User: The target is an AbfB domain-containing protein from Streptomyces: MPTHTTRSLQSVNFTGRYAAVRSDSLGYLDPVTSSSTTAVKQSATFTIVPGLADSTCYSFRDSSGRYLRHMDLRVRFDTNNGTAVFSKDATYCARPGSATGSVSLESYNYPGHYVRHYAYELRVDPYQDNATFRADSSFRAVNPWA

The starting design is a 72-residue minibinder: DYDNDDQPYINAMAEVLDNPDFVASDPKFKKYYKKELKKLKKELKGKSKEEKIKMLYEFEMRMQQEQDALQQ

Structure prediction before any mutation:
Amino acid sequence: MPTHTTRSLQSVNFTGRYAAVRSDSLGYLDPVTSSSTTAVKQSATFTIVPGLADSTCYSFRDSSGRYLRHMDLRVRFDTNNGTAVFSKDATYCARPGSATGSVSLESYNYPGHYVRHYAYELRVDPYQDNATFRADSSFRAVNPWA
Amino acid sequence: DYDNDDQPYINAMAEVLDNPDFVASDPKFKKYYKKELKKLKKELKGKSKEEKIKMLYEFEMRMQQEQDALQQ
Repeated sequence: MPTHTTRSLQSVNFTGRYAAVRSDSLGYLDPVTSSSTTAVKQSATFTIVPGLADSTCYSFRDSSGRYLRHMDLRVRFDTNNGTAVFSKDATYCARPGSATGSVSLESYNYPGHYVRHYAYELRVDPYQDNATFRADSSFRAVNPWA
Repeated sequence: DYDNDDQPYINAMAEVLDNPDFVASDPKFKKYYKKELKKLKKELKGKSKEEKIKMLYEFEMRMQQEQDALQQ
């Protein structure tokens, strides 16, 4: 994935839905269309940067300057507090996804755990050897909504 | 039925659900999808917000799995 670029992350199995942050600072898989408000489009738009803990991996910054990170296996977006643990929680290494042109995002500090959607919430869960988990954890970095 | 601060997401969800192109390219499956969506909308009446979210998620997952099974 090109760094220092703005992208939206489209689900490969729920193709009308995208990784997004809502006002509660939690990550969701939200519907976004051309008719969506600017705020909804912005909530699904992230800047891809070199990983805070490892520049060969990635971190994802939202429009408010917060970073996608895991906490208790839940994806949330938080301001970088300058700690090593935050940098590791916010770093994800790209792996091949389940569909052509897709990626999966393995947690840097929780190896074998991947960003995935479950019941429209984004989580960082341990890998499950089934087609559903592989699809739930696969995204396409597409042109940004905002 | 829904919180006002959720309205933009509800509007977008309705648009996505009503458009079978997000699920399939096969016209026969699109017609099936529209029929199943109509059934779901009737079943959603009177359900709590949490139940509706679960039913919608299970519907989208089932449609994806059924489309995949038809192409194998």

Where do they meet?

Model: The site is mostly loops, with some strand and helix. The binder's helix 1 lies against target G16, R22, D30, P31, T33 and V40. Helix 3 covers target F14 and Y120 and forms a salt bridge to target R17. All structures and binding changes here are computed predictions, unconfirmed by measurement. Each variant is compared with the incumbent, the best design so far.

User: What does F22M do, in a binder loop?

Model: It is predicted to be very harmful. F22 rests against target G16, and its backbone hydrogen-bonds to target T15. With methionine, the binder cannot be placed reliably. A flexible chain may substitute poorly for the ring in this arrangement.

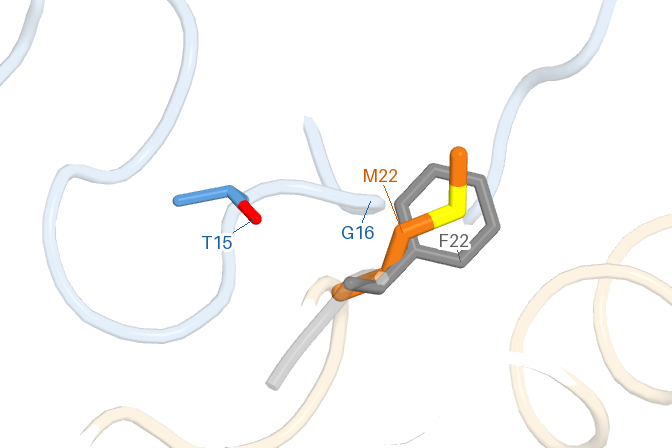
F22M beside target T15 and G16, with the old side chain gray, the new one orange and target residues blue. In every panel, a dashed line is a polar contact in that particular model; the text goes by what most predictions agree on, which may be fewer bonds.

User: And A12F, in helix 1?

Model: The predicted effect is strongly negative. A12 sits against target P31, and the variant yields no trustworthy complex. A space that suits a methyl group probably cannot hold a phenyl ring.

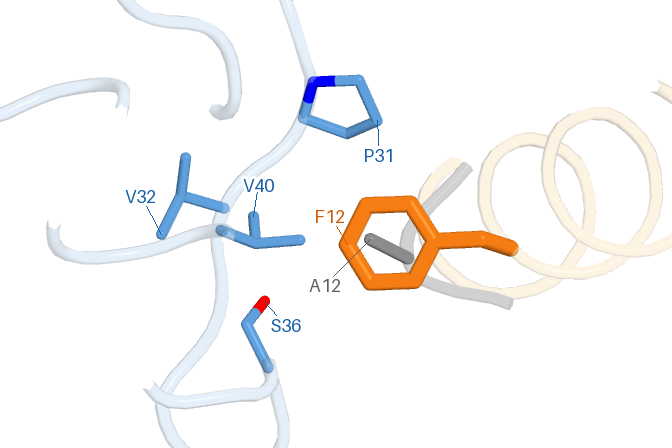
A12F with target P31, V32, S36 and V40.

User: How does F22Y fare?

Model: It is predicted to be helpful, and this variant becomes the incumbent. Tyrosine keeps the backbone hydrogen bond to target T15 and the contact with target G16, and now also packs against T15. Retaining the ring while extending it by a hydroxyl may improve the fit to this loop.

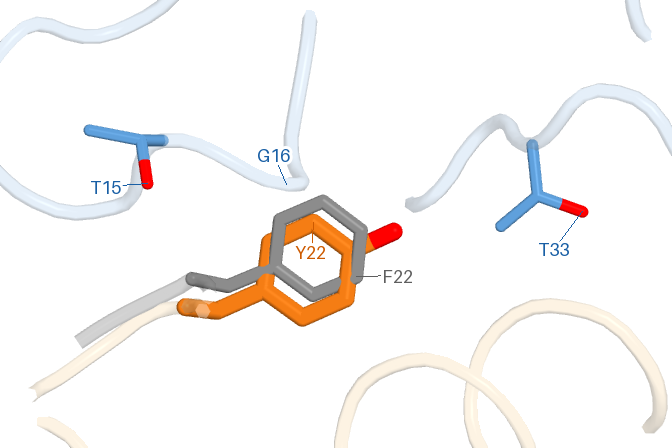
F22Y near target T15, G16 and T33.

User: What about Y9M in helix 1 with L56I in helix 3?

Model: Together they are predicted to be deleterious. Y9 lies across target R22, D30 and V40, whereas methionine reaches target D30 and P31. L56 has a backbone hydrogen bond to target Y120, which isoleucine only grazes. The binder's Y57 and E60 also lose packing against target Y118 and Y120, respectively. Both helices give something up, so neither mutation can be singled out.

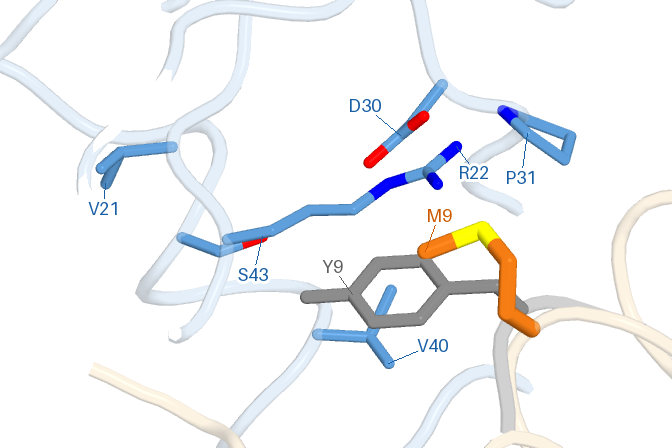
Y9M among target R22, D30, P31 and V40.

User: And P8E in helix 1 with M61V in helix 3?

Model: The predicted effect is negative. Glutamate replaces proline's packing against target T37 with a hydrogen bond. M61 contacts target F14 and T132, while the shorter valine only brushes target F14 and Y120. The binder also moves: Y9 leaves target R22, D30 and V40, Y2 picks up the latter two, and D3 hydrogen-bonds to target S23. The gains apparently fall short of the losses, though each mutation's share is unclear.

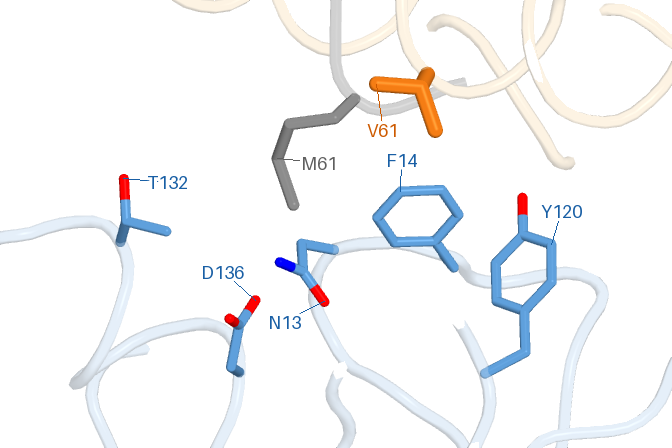
M61V with target F14, Y120 and T132.

User: What happens with M13V and A14L, both in helix 1?

Model: This pair is predicted to be highly beneficial, and both join F22Y in the incumbent. M13 hardly reaches target R17 and P31, but the compact valine settles against P31, whose ring offers a nonpolar surface. Binder position 14 makes no lasting target contact before or after.

The binder shifts as well. Y9 gives up target R22, D30 and V40, while Y2 covers that patch and hydrogen-bonds to the backbone of target P31. This new seating may explain the gain, but either mutation could be behind it.

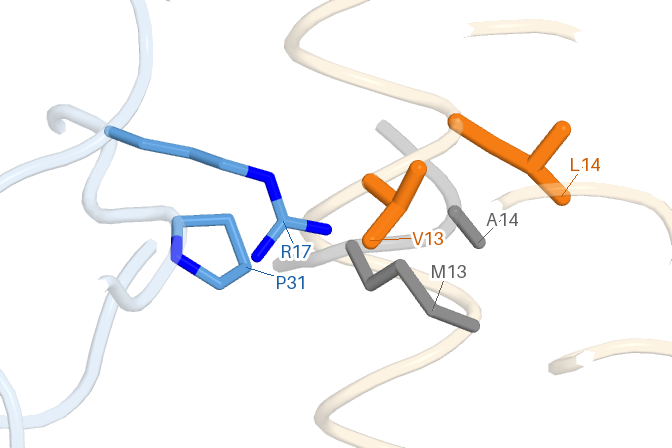
M13V and A14L with target R17 and P31.

User: What do Y2N and D3N do, in the N-terminal loop?

Model: They are predicted to be very harmful. Y2 spreads over target R22, D30, P31 and V40, whereas N2 just skims R22. D3 packs against target R22 and S23 and hydrogen-bonds to the serine's side chain and backbone, but N3 holds on to nothing. The loop seems to lose its anchor, and a new contact between binder E60 and target F14 does not compensate.

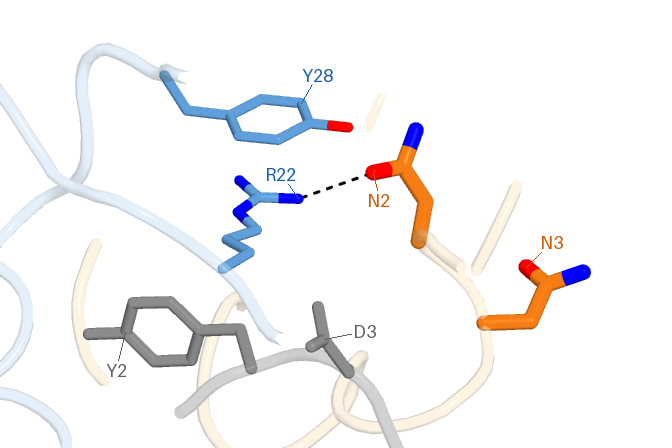
Y2N and D3N near target R22 and Y28, with the old binder laid onto the new pose.

User: How about E15H in helix 1 with Q64S in helix 3?

Model: The predicted effect is large and negative. In the incumbent, E15 hydrogen-bonds to target T33 and S35, and Q64 leans on target F14. The variant has no dependable placement. Histidine may match two hydroxyls less well than a carboxylate does, and serine may be too short, but these effects cannot be separated.

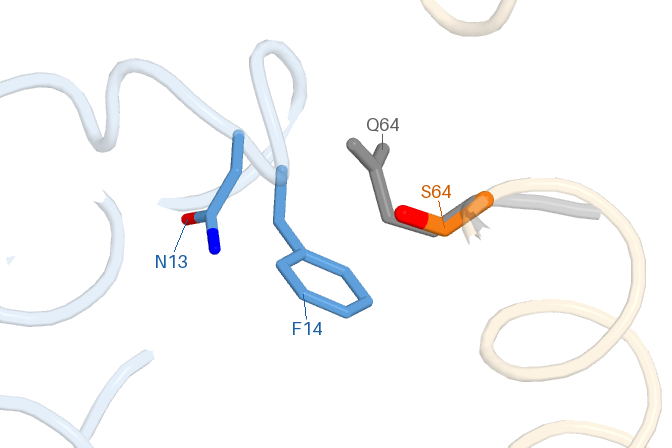
Q64S near target N13 and F14, with the variant laid onto the earlier design's pose.

User: And V16G, in helix 1?

Model: It is predicted to be strongly deleterious. Valine fits against target G16, where the lack of a side chain leaves the backbone accessible. The binder's glycine loses that contact and only grazes target T33. Binder Y2 also lets go of target R22, although E60 gains target F14. Glycine probably leaves a gap and may loosen the helix.

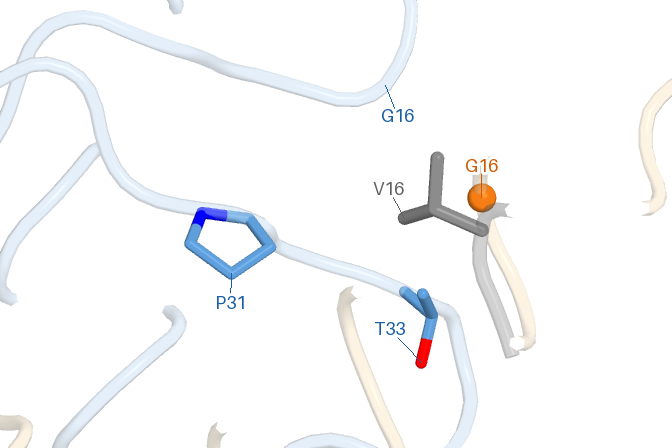
V16G with target G16, P31 and T33.

User: What does Q64M do?

Model: This mutation is predicted to be very harmful. Glutamine rests on target F14, while methionine lies against target G16 and P31. The binder moves, and its Y2 loses target R22. The more hydrophobic side chain may favor a different patch at the expense of the overall fit.

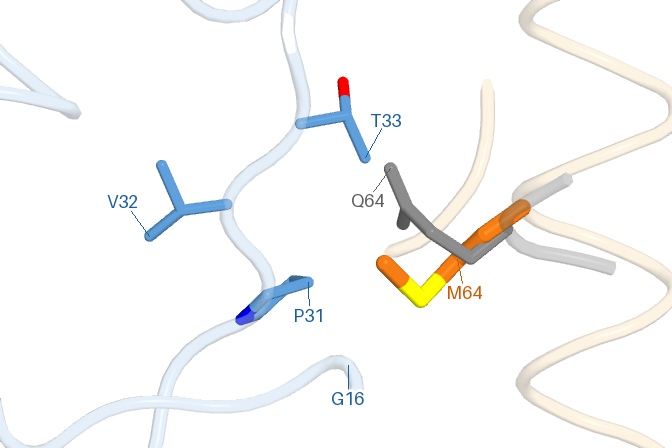
Q64M near target G16, P31 and T33, with the old binder laid onto the new pose.

User: What about V16N together with E60N in helix 3?

Model: The predicted effect is strongly negative, and no reliable complex emerges. V16N puts a polar amide where valine meets target G16. E60N removes the charge behind the salt bridge to target R17 and shortens a side chain that hydrogen-bonds to target Y120. Either could account for the result.

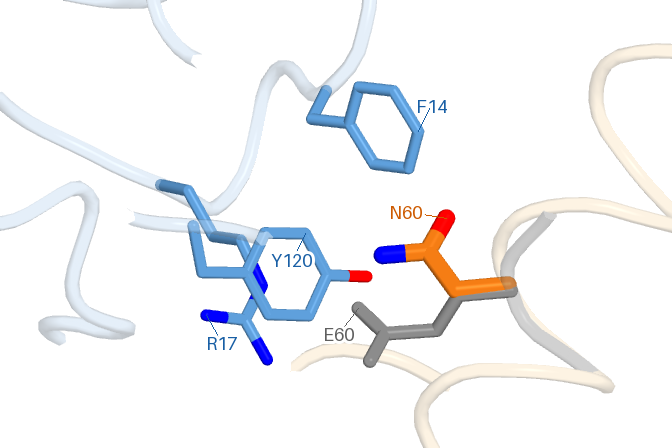
E60N near target F14, R17 and Y120, with the variant laid onto the earlier design's pose.

User: How does Y22T compare?

Model: It is predicted to be neutral, so the incumbent keeps tyrosine. In the seating that comes with M13V and A14L, Y22 only brushes target F14 and T15, and threonine likewise brushes T15. This may be why a position that is sensitive in the starting arrangement now tolerates losing its ring.

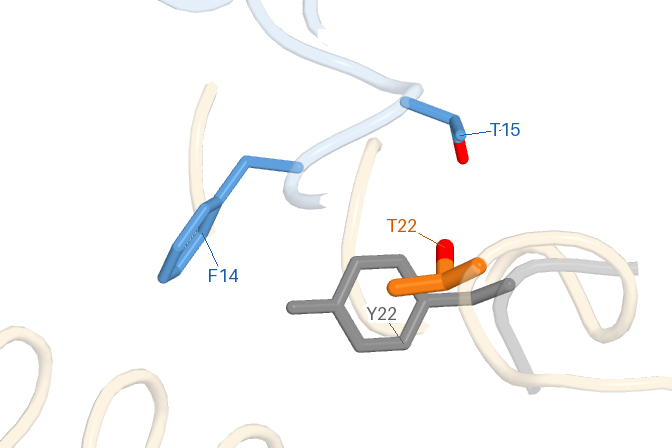
Y22T beside target F14 and T15.

User: And D1E, at the binder's N-terminus?

Model: It is predicted to be harmless, but offers no gain and is not kept. D1 hydrogen-bonds to the backbone of target S23. Glutamate instead packs against target R22 and S23 and makes a backbone-to-backbone hydrogen bond with target A39. Meanwhile binder D3 loses its hydrogen bonds to target S23, so the changes plausibly cancel.

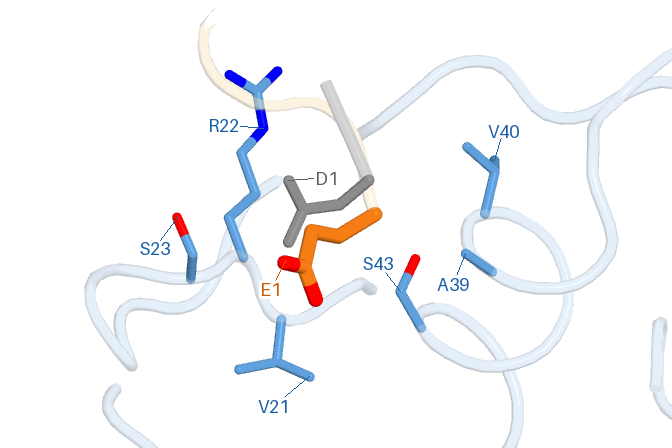
D1E with target R22, S23 and A39.

User: What about the opposite charge, D1K?

Model: The predicted effect is negligible, and D1 stays. Lysine makes the same contacts with target R22, S23 and A39 as glutamate, at the same cost to binder D3. It also comes near the like charge of target R66. Charge seems to matter little at this position.

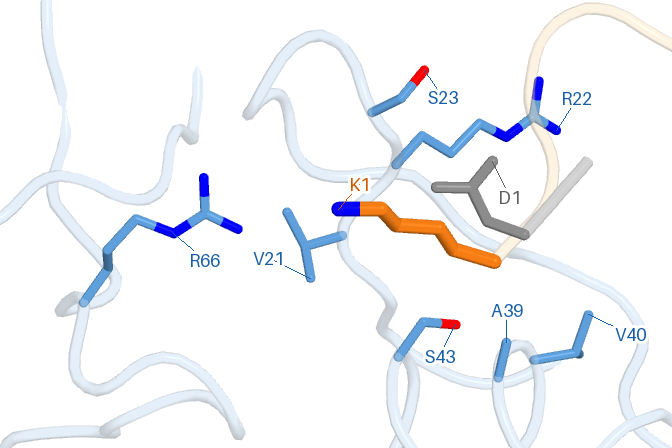
D1K with target R22, S23, A39 and R66.

User: How do Y2L and D3E fare together?

Model: They are predicted to be harmful. Leucine keeps target D30 and V40 but loses target R22 and P31, including the hydrogen bond. Glutamate still packs against target R22 and S23 and bonds to the serine's side chain, though no longer to its backbone. The loop seems to retain only part of its grip.

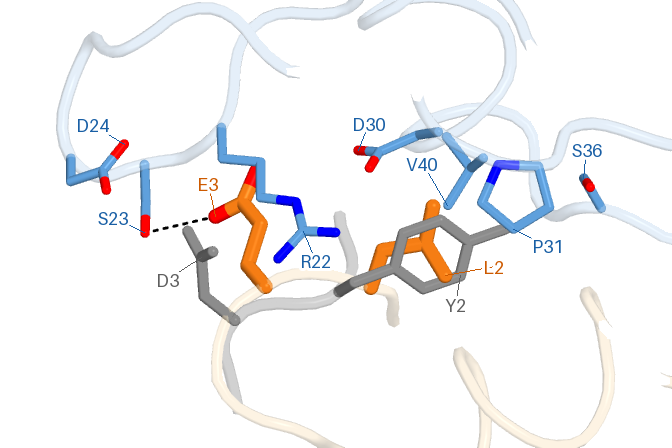
Y2L and D3E among target R22, S23, D30, P31 and V40.

User: What does M61I do?

Model: It is predicted to be neutral, and methionine stays. Both side chains pack against target F14, suggesting that either offers enough nonpolar surface for the ring. The smaller valine only brushes it, though that variant also carries P8E and sits differently.

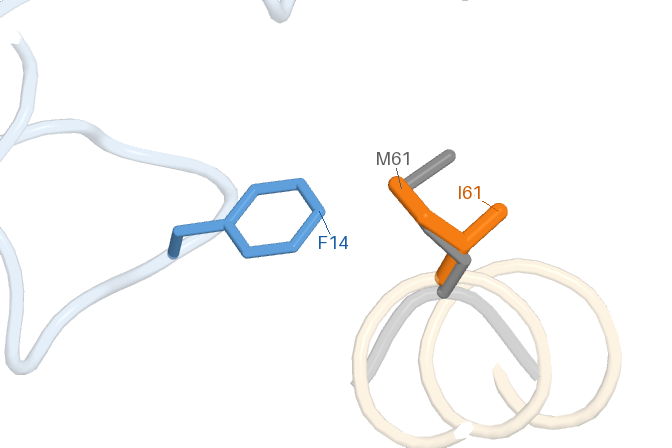
M61I beside target F14.

User: And E60Y?

Model: That is predicted to be highly deleterious. E60 forms a salt bridge with target R17, and both hydrogen-bonds to and packs against target Y120. With tyrosine, the binder has no convincing placement. A bulky, neutral ring cannot replace the charge pair and may crowd the site.

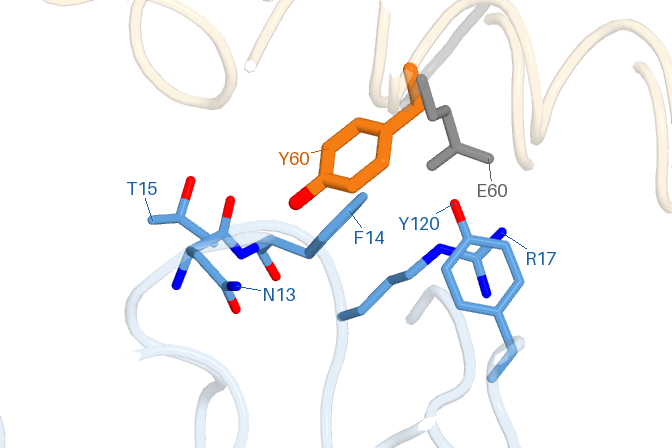
E60Y near target F14, R17 and Y120, with the variant laid onto the earlier design's pose.

User: What about Y2N with D3K?

Model: The predicted effect is negative. Asparagine keeps none of tyrosine's contacts with target R22, D30, P31 and V40, and lysine merely skims target S23, without aspartate's hydrogen bonds. Again the loop appears to come loose. The contacts do not explain why this costs less than Y2N with D3N.

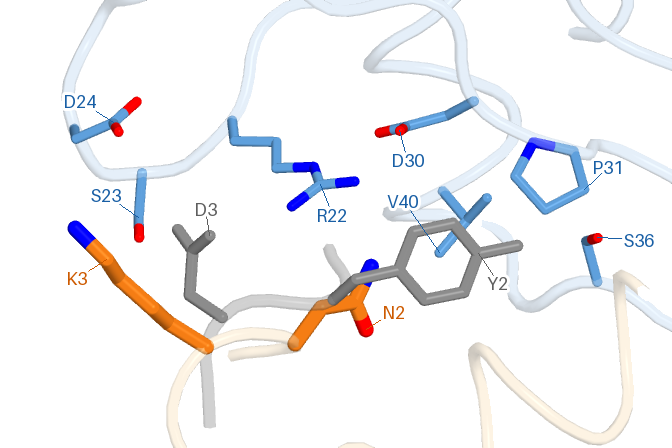
Y2N and D3K with target R22, S23, D30, P31 and V40.

User: Which design comes out best overall?

Model: The one carrying M13V, A14L and F22Y, which is predicted to bind far better than the start: DYDNDDQPYINAVLEVLDNPDYVASDPKFKKYYKKELKKLKKELKGKSKEEKIKMLYEFEMRMQQEQDALQQ

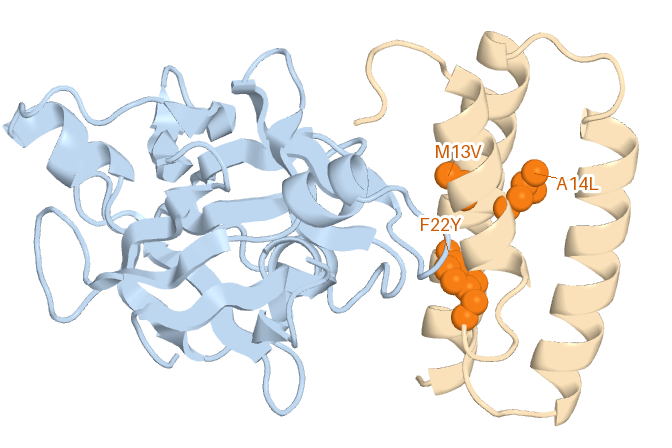
The whole final complex, with the target pale blue, the binder pale orange and the side chains that differ from the start as orange spheres.

User: So what does this target want from a binder?

Model: The predictions favor compact nonpolar side chains on helix 1: A12 and V13 against target P31, and V16 against target G16. Beside them, E15 supplies a carboxylate for target T33 and S35. On helix 3 they favor E60 for target R17 and Y120, with Q64 and either methionine or isoleucine at 61 against target F14.

In the N-terminal loop they favor Y2, spanning target R22, D30, P31 and V40, and D3, bonded to target S23. The evidence for binder positions 2, 3, 13 and 15 comes only from paired mutations, so their individual weight is uncertain. Position 1 accepts either charge, and position 22 accepts tyrosine or threonine in the final seating.

The predictions argue against a bulky ring at binder position 12, glycine at 16, losing the carboxylate at 60, methionine at 64, and replacing Y2 and D3 together.